# Substitutions in a minibinder designed against a Dojkabacteria phosphohydrolase

The target was the response regulator receiver modulated metal dependent phosphohydrolase from Candidatus Dojkabacteria, possibly a single domain of it.

Target sequence: MSKDSNAVLIIEDEKDLLEKHSEIIKSGGYYCINFASGQKGLEYLSKNKGVIDIVVLDLFMDGLDGLDVLRAIKANPSKYGELPVIILTTVASEAIIKEAFESGASSYLLKSQVEKGGLTEELAKYT

Starting binder sequence: MVEMLIRRIKDLMIRALDVYEKTGDRRELDRISAGLYYTWRALKAAGAPPEVARKYKNQIKAVLEIIQ

In silico complex, binder last:
């Protein structure tokens, strides 16, 4: 891994958004690895411990959804590493935000905030 | 159980749009947004076919984008 660049894993099951957000991450100077599946993202983390510095995670996903993924990461640091997890989602609810932070989320962003530089700004906090 | 959860999702989506249009009450919209997400998680846990869960996920996300 480059000393000047962090690696971001993004998990988002809508492929057009996954590509768009991946390009935003890359434009911020980060290496970006992406998956359209929560299960595949977890498999990657377990097999490549130490490669990823930051996780960006959608909540509202088919199959294994983002709260499930978040909890798996935070309950198993020996398996996945101690990773900051930024939730990036359409769900704006005080109760869900509270649950995400109680589950170990590091940040919570609305998808509407991405195009105004919100994602790259948030990633900078963990670099 | 699946049918009841689908009915609840539909009712919540209708109520979200109505609240948004008529009052814009953010506390009520917050509660409905949580209700939509958690009811959809329950729909998956109840064994709804994946294509049904995906259909309602997409509809809910569209409503959440409107009211936010």
């Amino acid at each position: 891994m480059s000393k000047d660049s962090n690696a971001v894993l993004i998990i988002e099951d809508e492929k057009d958004l996954l590509e768009k957000h991946s390009e935003i991450i890359k434009s911020g100077g980060y290496y970006c690895i992406n998956f359209a599946s929560g299960q595949k993202g977890l498999e990657y983390l377990s097999k490549n411990k130490g490669v990823i510095d930051i996780v960006v995670l959608d909540l509202f996903m088919d199959g294994l959804d983002g709260l499930d993924v978040l909890r798996a990461i935070k309950a198993n640091p020996s398996k996945y590493g101690e990773l900051p997890v930024i939730i990036l989602t359409t769900v704006a609810s005080e109760a869900i935000i509270k649950e995400a932070f109680e589950s170990g989320a590091s940040s919570y962003l609305l998808k509407s905030q991405v195009e105004k530089g919100g994602l790259t700004e948030e990633l900078a906090k963990y670099t | 159980m699946v049918e009841m959860l689908i009915r609840r999702i539909k009712d919540l989506m209708i109520r979200a749009l109505d609240v948004y249009e008529k009052t814009g009450d953010r506390r009520e919209l917050d509660r409905i947004s949580a209700g939509l997400y958690y009811t959809w998680r329950a729909l998956k846990a109840a064994g709804a076919p994946p294509e049904v869960a995906r259909k309602y996920k997409n509809q809910i996300k569209a409503v959440l984008e409107i009211i936010q």

All structures and binding effects described here were computed and do not represent experimental measurements.

## Trial 1: Lys61→Tyr

The binder bearing Lys61→Tyr underperformed the parent, here the starting design, in predicted binding. Lys61, in the binder's third helix, had formed a salt bridge with target Glu14 and rested against target Phe60, although it lay near the like charge of target Lys111. The variant could not be placed reliably, so loss of the salt bridge was only a possible cause. Lysine was retained.

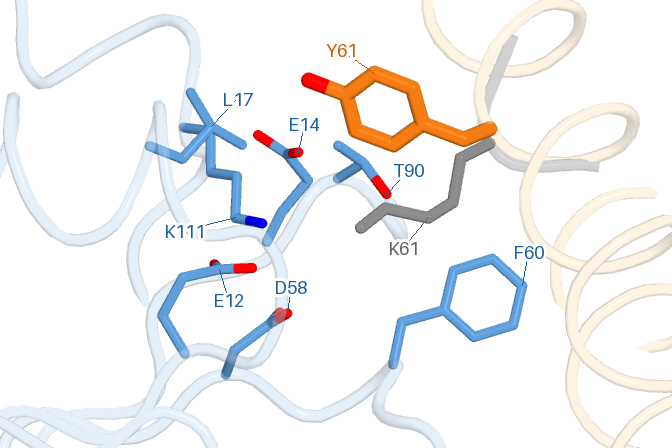
Lys61→Tyr near target Glu14, Phe60 and Lys111, with the old side chain in gray, the new one in orange and target residues in blue. The close-ups each come from a single predicted structure, whose polar contacts are dashed; the description keeps to bonds found in a majority of the models.

## Trial 2: Tyr37→Phe

Tyr37→Phe tightened the binder's modelled grip on the target. In the second helix, both rings lay against target Leu59, Phe60, Leu67 and Ile96, but phenylalanine lacked tyrosine's hydrogen bond to target Asp65. Binder Lys44 gained a salt bridge with that aspartate, binder Asp30 gained hydrogen bonds to target Ser93 and the Glu94 backbone, and binder Lys57 left target Met61. Removing the hydroxyl may have suited the nonpolar patch while freeing Asp65 for a charged partner. This variant became the parent.

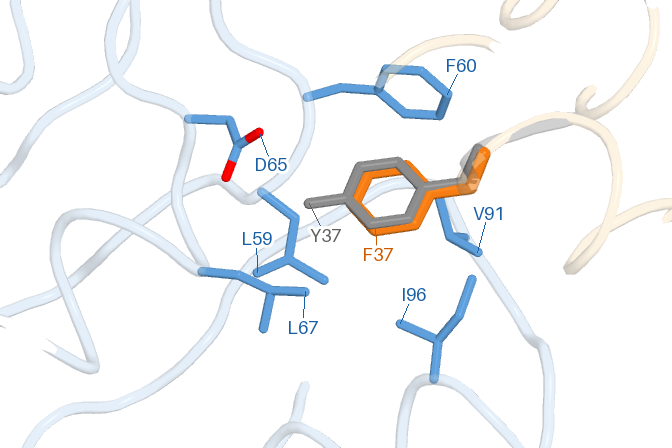
Tyr37→Phe among target Leu59, Phe60, Asp65, Leu67 and Ile96.

## Trial 3: Lys44→Gln

The binding prediction for Lys44→Gln was a large loss. From the second helix, Lys44 had hydrogen-bonded to the backbone of target Met61 and Gly63 and paired with target Asp65. The shorter, neutral glutamine engaged only Gly63. New salt bridges from binder Lys61 to target Asp13 and Asp58 apparently did not compensate, and the substitution was discarded.

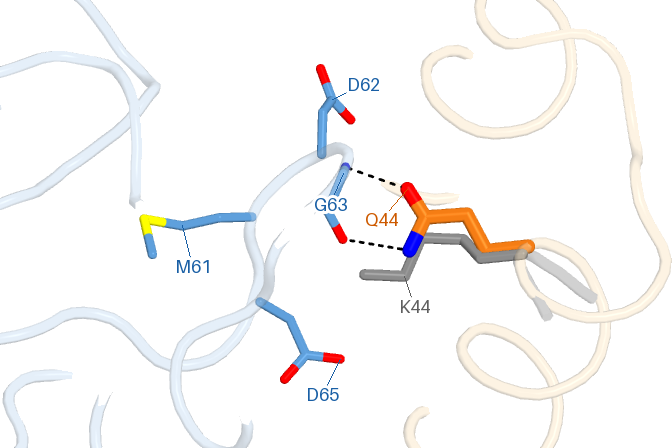
Lys44→Gln beside target Met61, Gly63 and Asp65.

## Trial 4: Ala45→Arg

Ala45→Arg was expected to improve binding. The alanine, in the second helix, had made no persistent contact, whereas arginine reached target Asp68 and formed a salt bridge. A long cationic side chain plausibly complemented this acidic edge of the site without displacing an existing interaction. The substitution was carried forward.

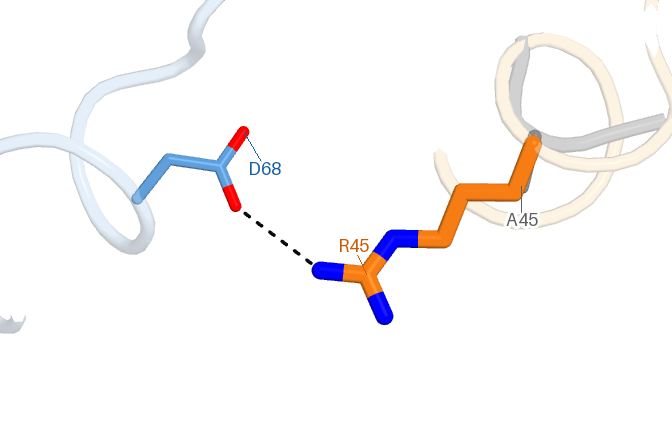
Ala45→Arg opposite target Asp68.

## Trial 5: Ile66→Leu

On balance, Ile66→Leu left predicted binding essentially unaffected. Neither side chain at this third-helix position maintained contact with the target, consistent with a conservative exchange away from the interface. The parent was kept.

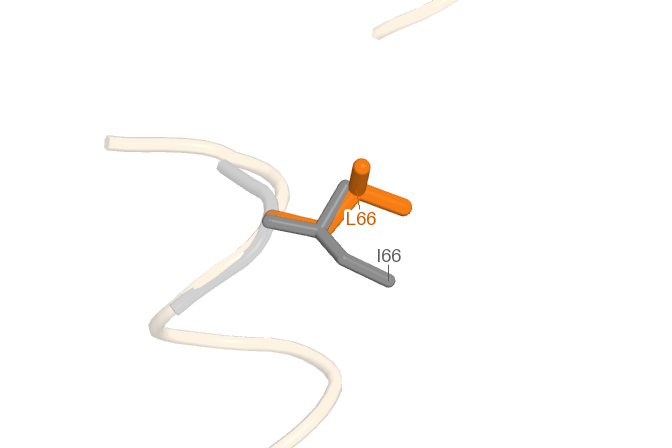
Ile66→Leu, with no target residue near enough to be drawn.

## Trial 6: Gln68→Asn

In a word, the predicted outcome of Gln68→Asn was worse. The binder's C-terminal glutamine had hydrogen-bonded to the backbone of target Thr90 and Ala92 and leaned against Ala92. Asparagine kept only the Thr90 bond, probably because a side chain shorter by one methylene could not span this target loop. Glutamine was retained.

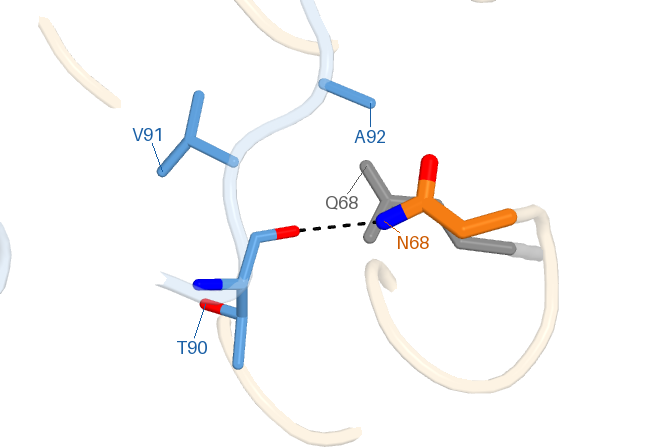
Gln68→Asn alongside target Thr90, Val91 and Ala92.

## Trial 7: Phe37→His

The binder bearing Phe37→His fell far below the parent in predicted binding. Phenylalanine had occupied the patch formed by target Leu59, Phe60, Leu67 and Ile96, and no dependable binding arrangement emerged for histidine. Its smaller, polar ring was presumably a poor match for these hydrocarbon side chains. The variant was set aside.

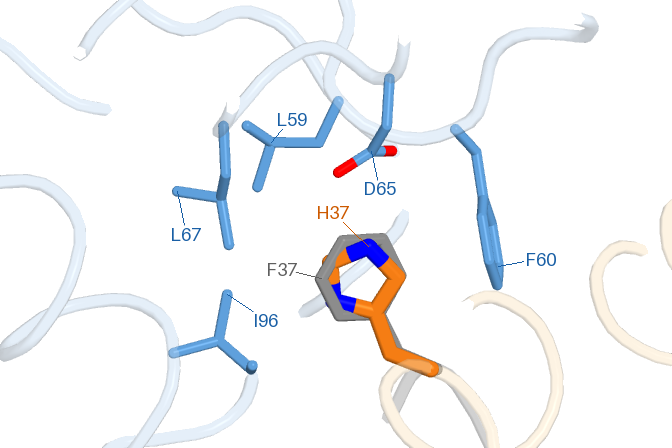
Phe37→His near target Leu59, Phe60, Leu67 and Ile96.

## Trial 8: Lys44→Leu

Lys44→Leu loosened the computed hold on the target. Leucine only grazed target Met61, Gly63 and Asp65, and its side chain could supply neither lysine's hydrogen bonds nor its salt bridge. Binder Ala34 also lost contact with target Ile96. The result suggested that this loop called for a polar, charged partner, and lysine stayed.

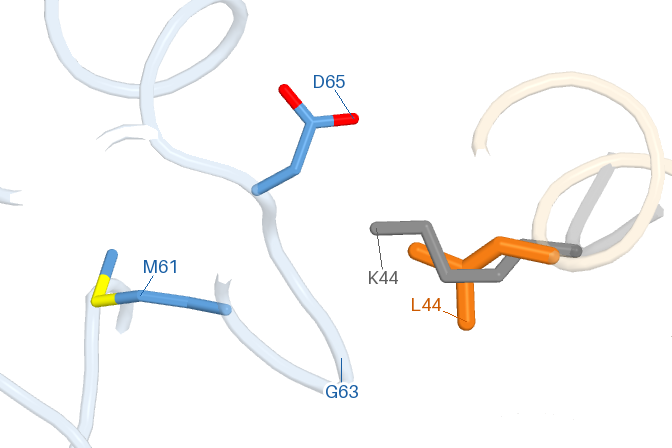
Lys44→Leu facing target Met61, Gly63 and Asp65.

## Trial 9: Phe37→Ile

For Phe37→Ile, the binding prediction was a substantial loss. The variant's position on the target was uncertain, so no contacts could be assigned in place of those with target Leu59, Phe60, Leu67 and Ile96. Because isoleucine is also nonpolar, the size and flat shape of the ring appeared to matter as well. The parent was unchanged.

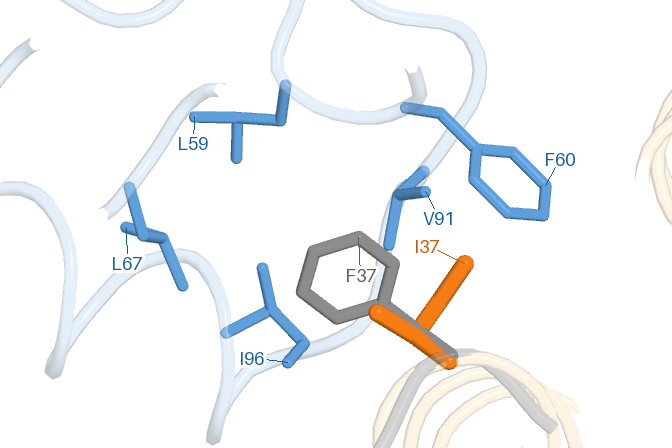
Phe37→Ile near target Leu59, Phe60, Leu67 and Ile96.

## Trial 10: Lys44→Arg

Lys44→Arg was expected to weaken binding. Arginine preserved the target Gly63 hydrogen bond and Asp65 salt bridge and added a salt bridge to target Asp68, but lost the bond to the target Met61 backbone. Glutamine and leucine had also lacked that bond, suggesting that the fit of lysine's compact amino group mattered beyond its charge. Arginine was not adopted here.

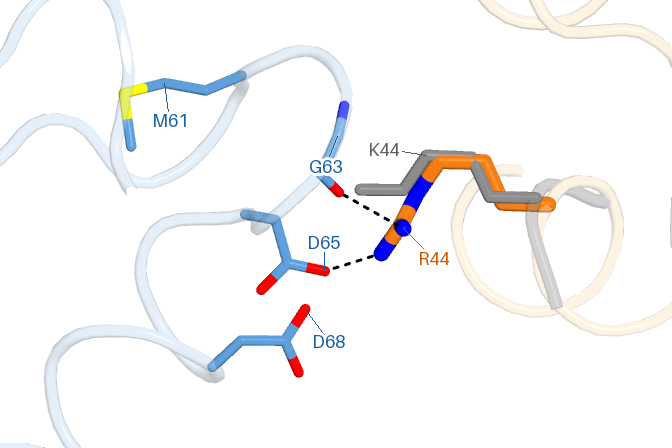
Lys44→Arg with target Met61, Gly63, Asp65 and Asp68.

## Trial 11: Asp30→Ser

The net result of Asp30→Ser was poorer predicted binding. Asp30, in the second helix, had contacted target Ser93 and bonded to the backbone of target Glu94, despite their like charges. Serine kept the Glu94 bond and made a main-chain hydrogen bond to Ser93, so local contacts did not readily explain the decline. More distant losses, of binder Arg54 against target Asp62 and of binder Gln68's bond to target Ala92, may have contributed. Aspartate was retained.

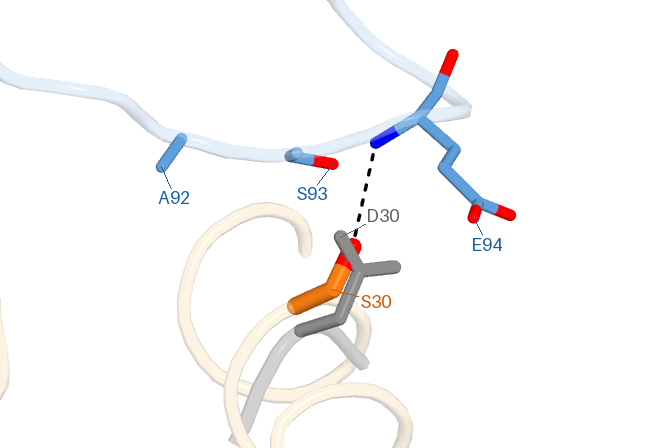
Asp30→Ser beside target Ala92, Ser93 and Glu94.

## Trial 12: Ser33→Ile

Put briefly, Ser33→Ile was better for modelled binding. The second-helix serine had only skimmed target Val91, Ser93 and Ile96, whereas isoleucine settled against Ser93. The larger nonpolar group may have filled space beside this loop, outweighing the contacts lost between binder Ala34 and target Ile96 and between binder Leu64 and target Phe60. This variant became the parent.

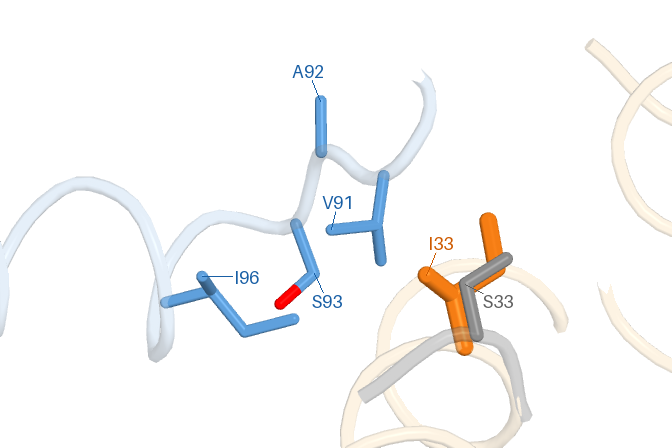
Ser33→Ile near target Val91, Ser93 and Ile96.

## Trial 13: Tyr38→Phe

The binder bearing Tyr38→Phe performed much like the parent in predicted binding. Both second-helix rings lay against target Ile96 and Glu99. Phenylalanine gave up the hydrogen bond to Glu99 and added contact with target Ala95, so the hydroxyl appeared dispensable or its loss was offset. Tyrosine was kept.

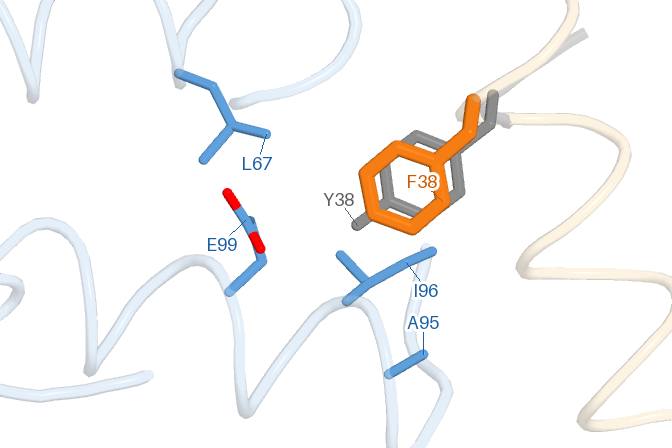
Tyr38→Phe against target Ala95, Ile96 and Glu99.

## Trial 14: Phe37→Arg

Phe37→Arg greatly loosened the predicted grip on the target. The parent's ring by now touched target Val91 as well as Leu59, Phe60, Leu67 and Ile96. The arginine variant yielded no trustworthy placement, but burying a charge among these residues would probably have been costly, even with target Asp65 nearby. It was discarded.

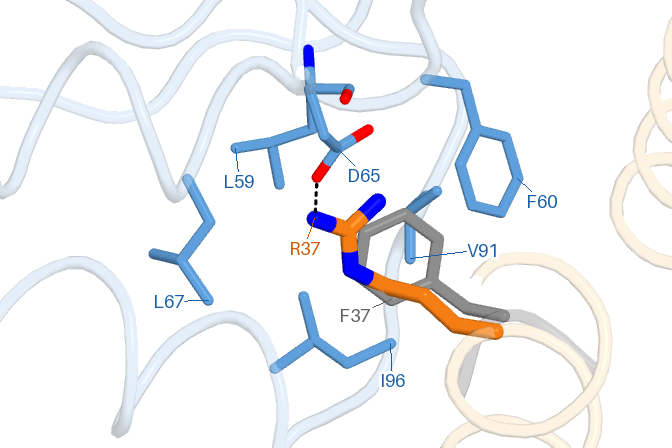
Phe37→Arg near target Leu59, Phe60, Asp65, Leu67, Val91 and Ile96.

## Trial 15: Phe37→Leu

The binding prediction for Phe37→Leu was a marked loss. Leucine still met target Phe60 and Ile96 but no longer reached Leu59, Leu67 or Val91. Added contacts of binder Ala34 with target Ile96 and binder Gln68 with target Ala92 did not make up the difference. As with isoleucine, an aliphatic group seemed unable to cover the patch, and phenylalanine remained.

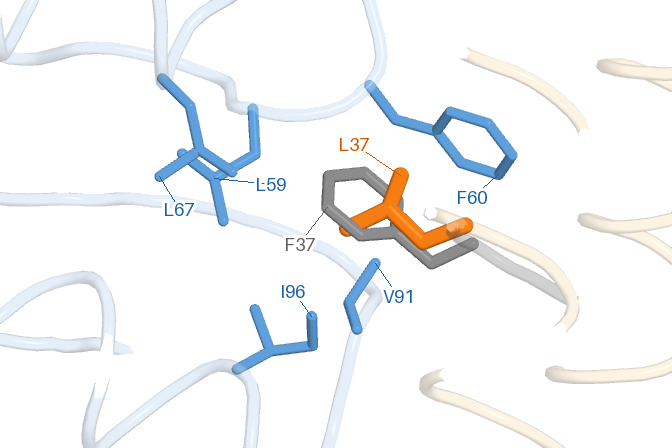
Phe37→Leu among target Leu59, Phe60, Leu67, Val91 and Ile96.

## Trial 16: Ile33→Val

Ile33→Val was expected to leave binding about as it was. Both β-branched residues rested against target Ser93, suggesting that isoleucine's additional carbon contributed little. The parent was retained.

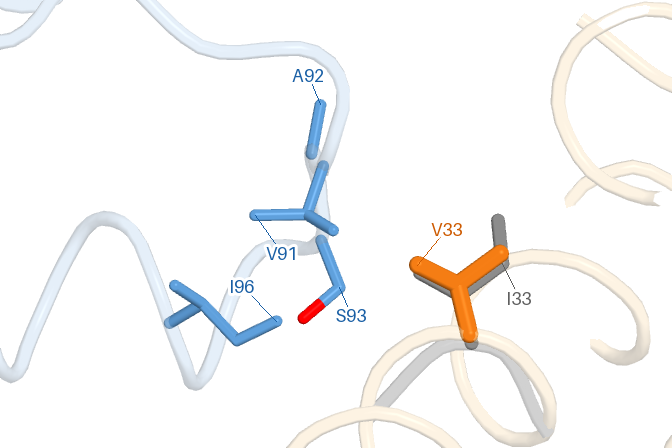
Ile33→Val beside target Val91, Ser93 and Ile96.

## Trial 17: Lys57→His

Overall, Lys57→His gave much poorer predicted binding. Lys57, in the third helix, had formed salt bridges with target Asp13 and Asp62 while lying against Phe60. Histidine touched target Phe60, Met61 and Asp62 but formed neither bridge, probably because it is shorter and largely uncharged. Among other shifts, binder Lys44 lost its bond to target Met61, and binder Arg45 approached the like-charged target Arg71. Lysine was kept.

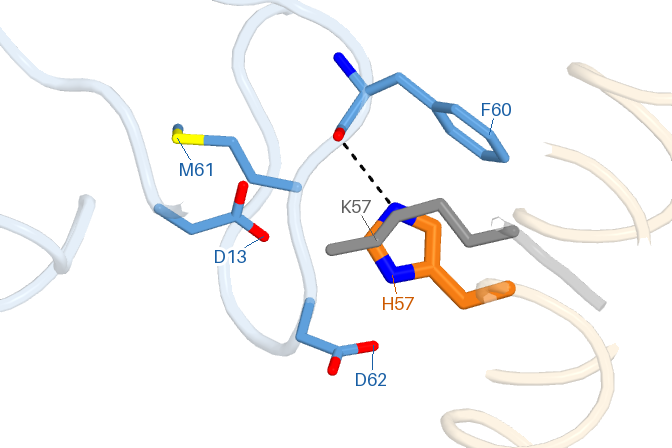
Lys57→His with target Asp13, Phe60, Met61 and Asp62.

## Trial 18: Ala34→His

In short, Ala34→His was far worse for computed binding. The second-helix alanine had lightly brushed target Ser93, Ala95 and Ile96. Histidine pressed against Ala95, while binder Tyr38 lost target Ile96 and gained target Leu67. The bulkier ring may have crowded this helix-to-helix contact and displaced Tyr38. The substitution was not carried forward.

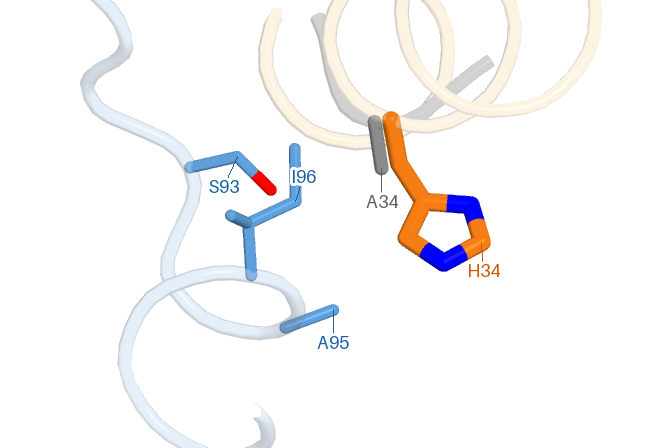
Ala34→His opposite target Ser93, Ala95 and Ile96.

## Trial 19: Ile33→Gln

The binder bearing Ile33→Gln underperformed the parent in predicted binding. Glutamine exchanged the contact with target Ser93 for contact with target Ala92 and a hydrogen bond to its backbone. Gains elsewhere, including a salt bridge between binder Lys61 and target Asp58, did not prevent the decline. Together with the serine and valine results, this suggested a preference for a branched nonpolar side chain. Isoleucine was retained.

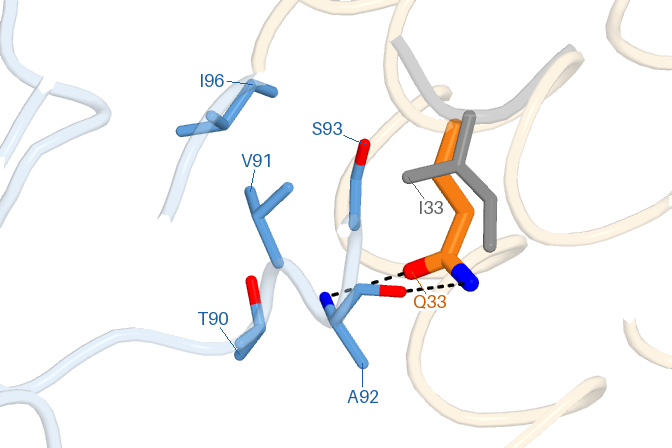
Ile33→Gln alongside target Val91, Ala92 and Ser93.

## Final design and target preferences

The best design arose in trial 12 and carried Ser33→Ile/Tyr37→Phe/Ala45→Arg. It was predicted to bind far better than the starting design, with a confidently modelled interface.

Final binder sequence: MVEMLIRRIKDLMIRALDVYEKTGDRRELDRIIAGLFYTWRALKRAGAPPEVARKYKNQIKAVLEIIQ

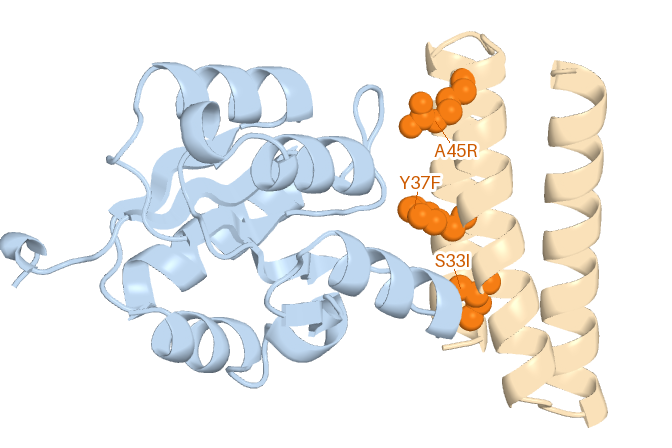
The final complex, with the target in pale blue, the binder in pale orange and side chains that differ from the start as orange spheres.

The predictions favored phenylalanine at binder position 37, covering target Leu59, Phe60, Leu67, Val91 and Ile96. Tyrosine served less well, and histidine, isoleucine, leucine and arginine were strongly disfavored. Nearby, they favored isoleucine or valine at binder position 33, alanine over bulky histidine at 34, and either tyrosine or phenylalanine at 38. Binder Trp40 and Ile60 against target Phe60, and binder Leu64 against target Val91, extended the nonpolar surface but were not varied.

Around this core, the models favored cationic side chains facing the target's aspartates, especially binder Lys44 for Asp65 and the Met61 and Gly63 backbone, and binder Lys57 for Asp13 and Asp62. The untested binder Arg41 paired with target Asp65 and Asp68. Arginine was also favored at binder position 45, although its salt bridge was not among the final model's steady contacts. Binder Asp30, Lys61 and Gln68 were each preferred to the one alternative tried. The changes to avoid, according to the predictions, were removing the ring at binder position 37, crowding 34, replacing Lys44 or Lys57, and shortening Gln68.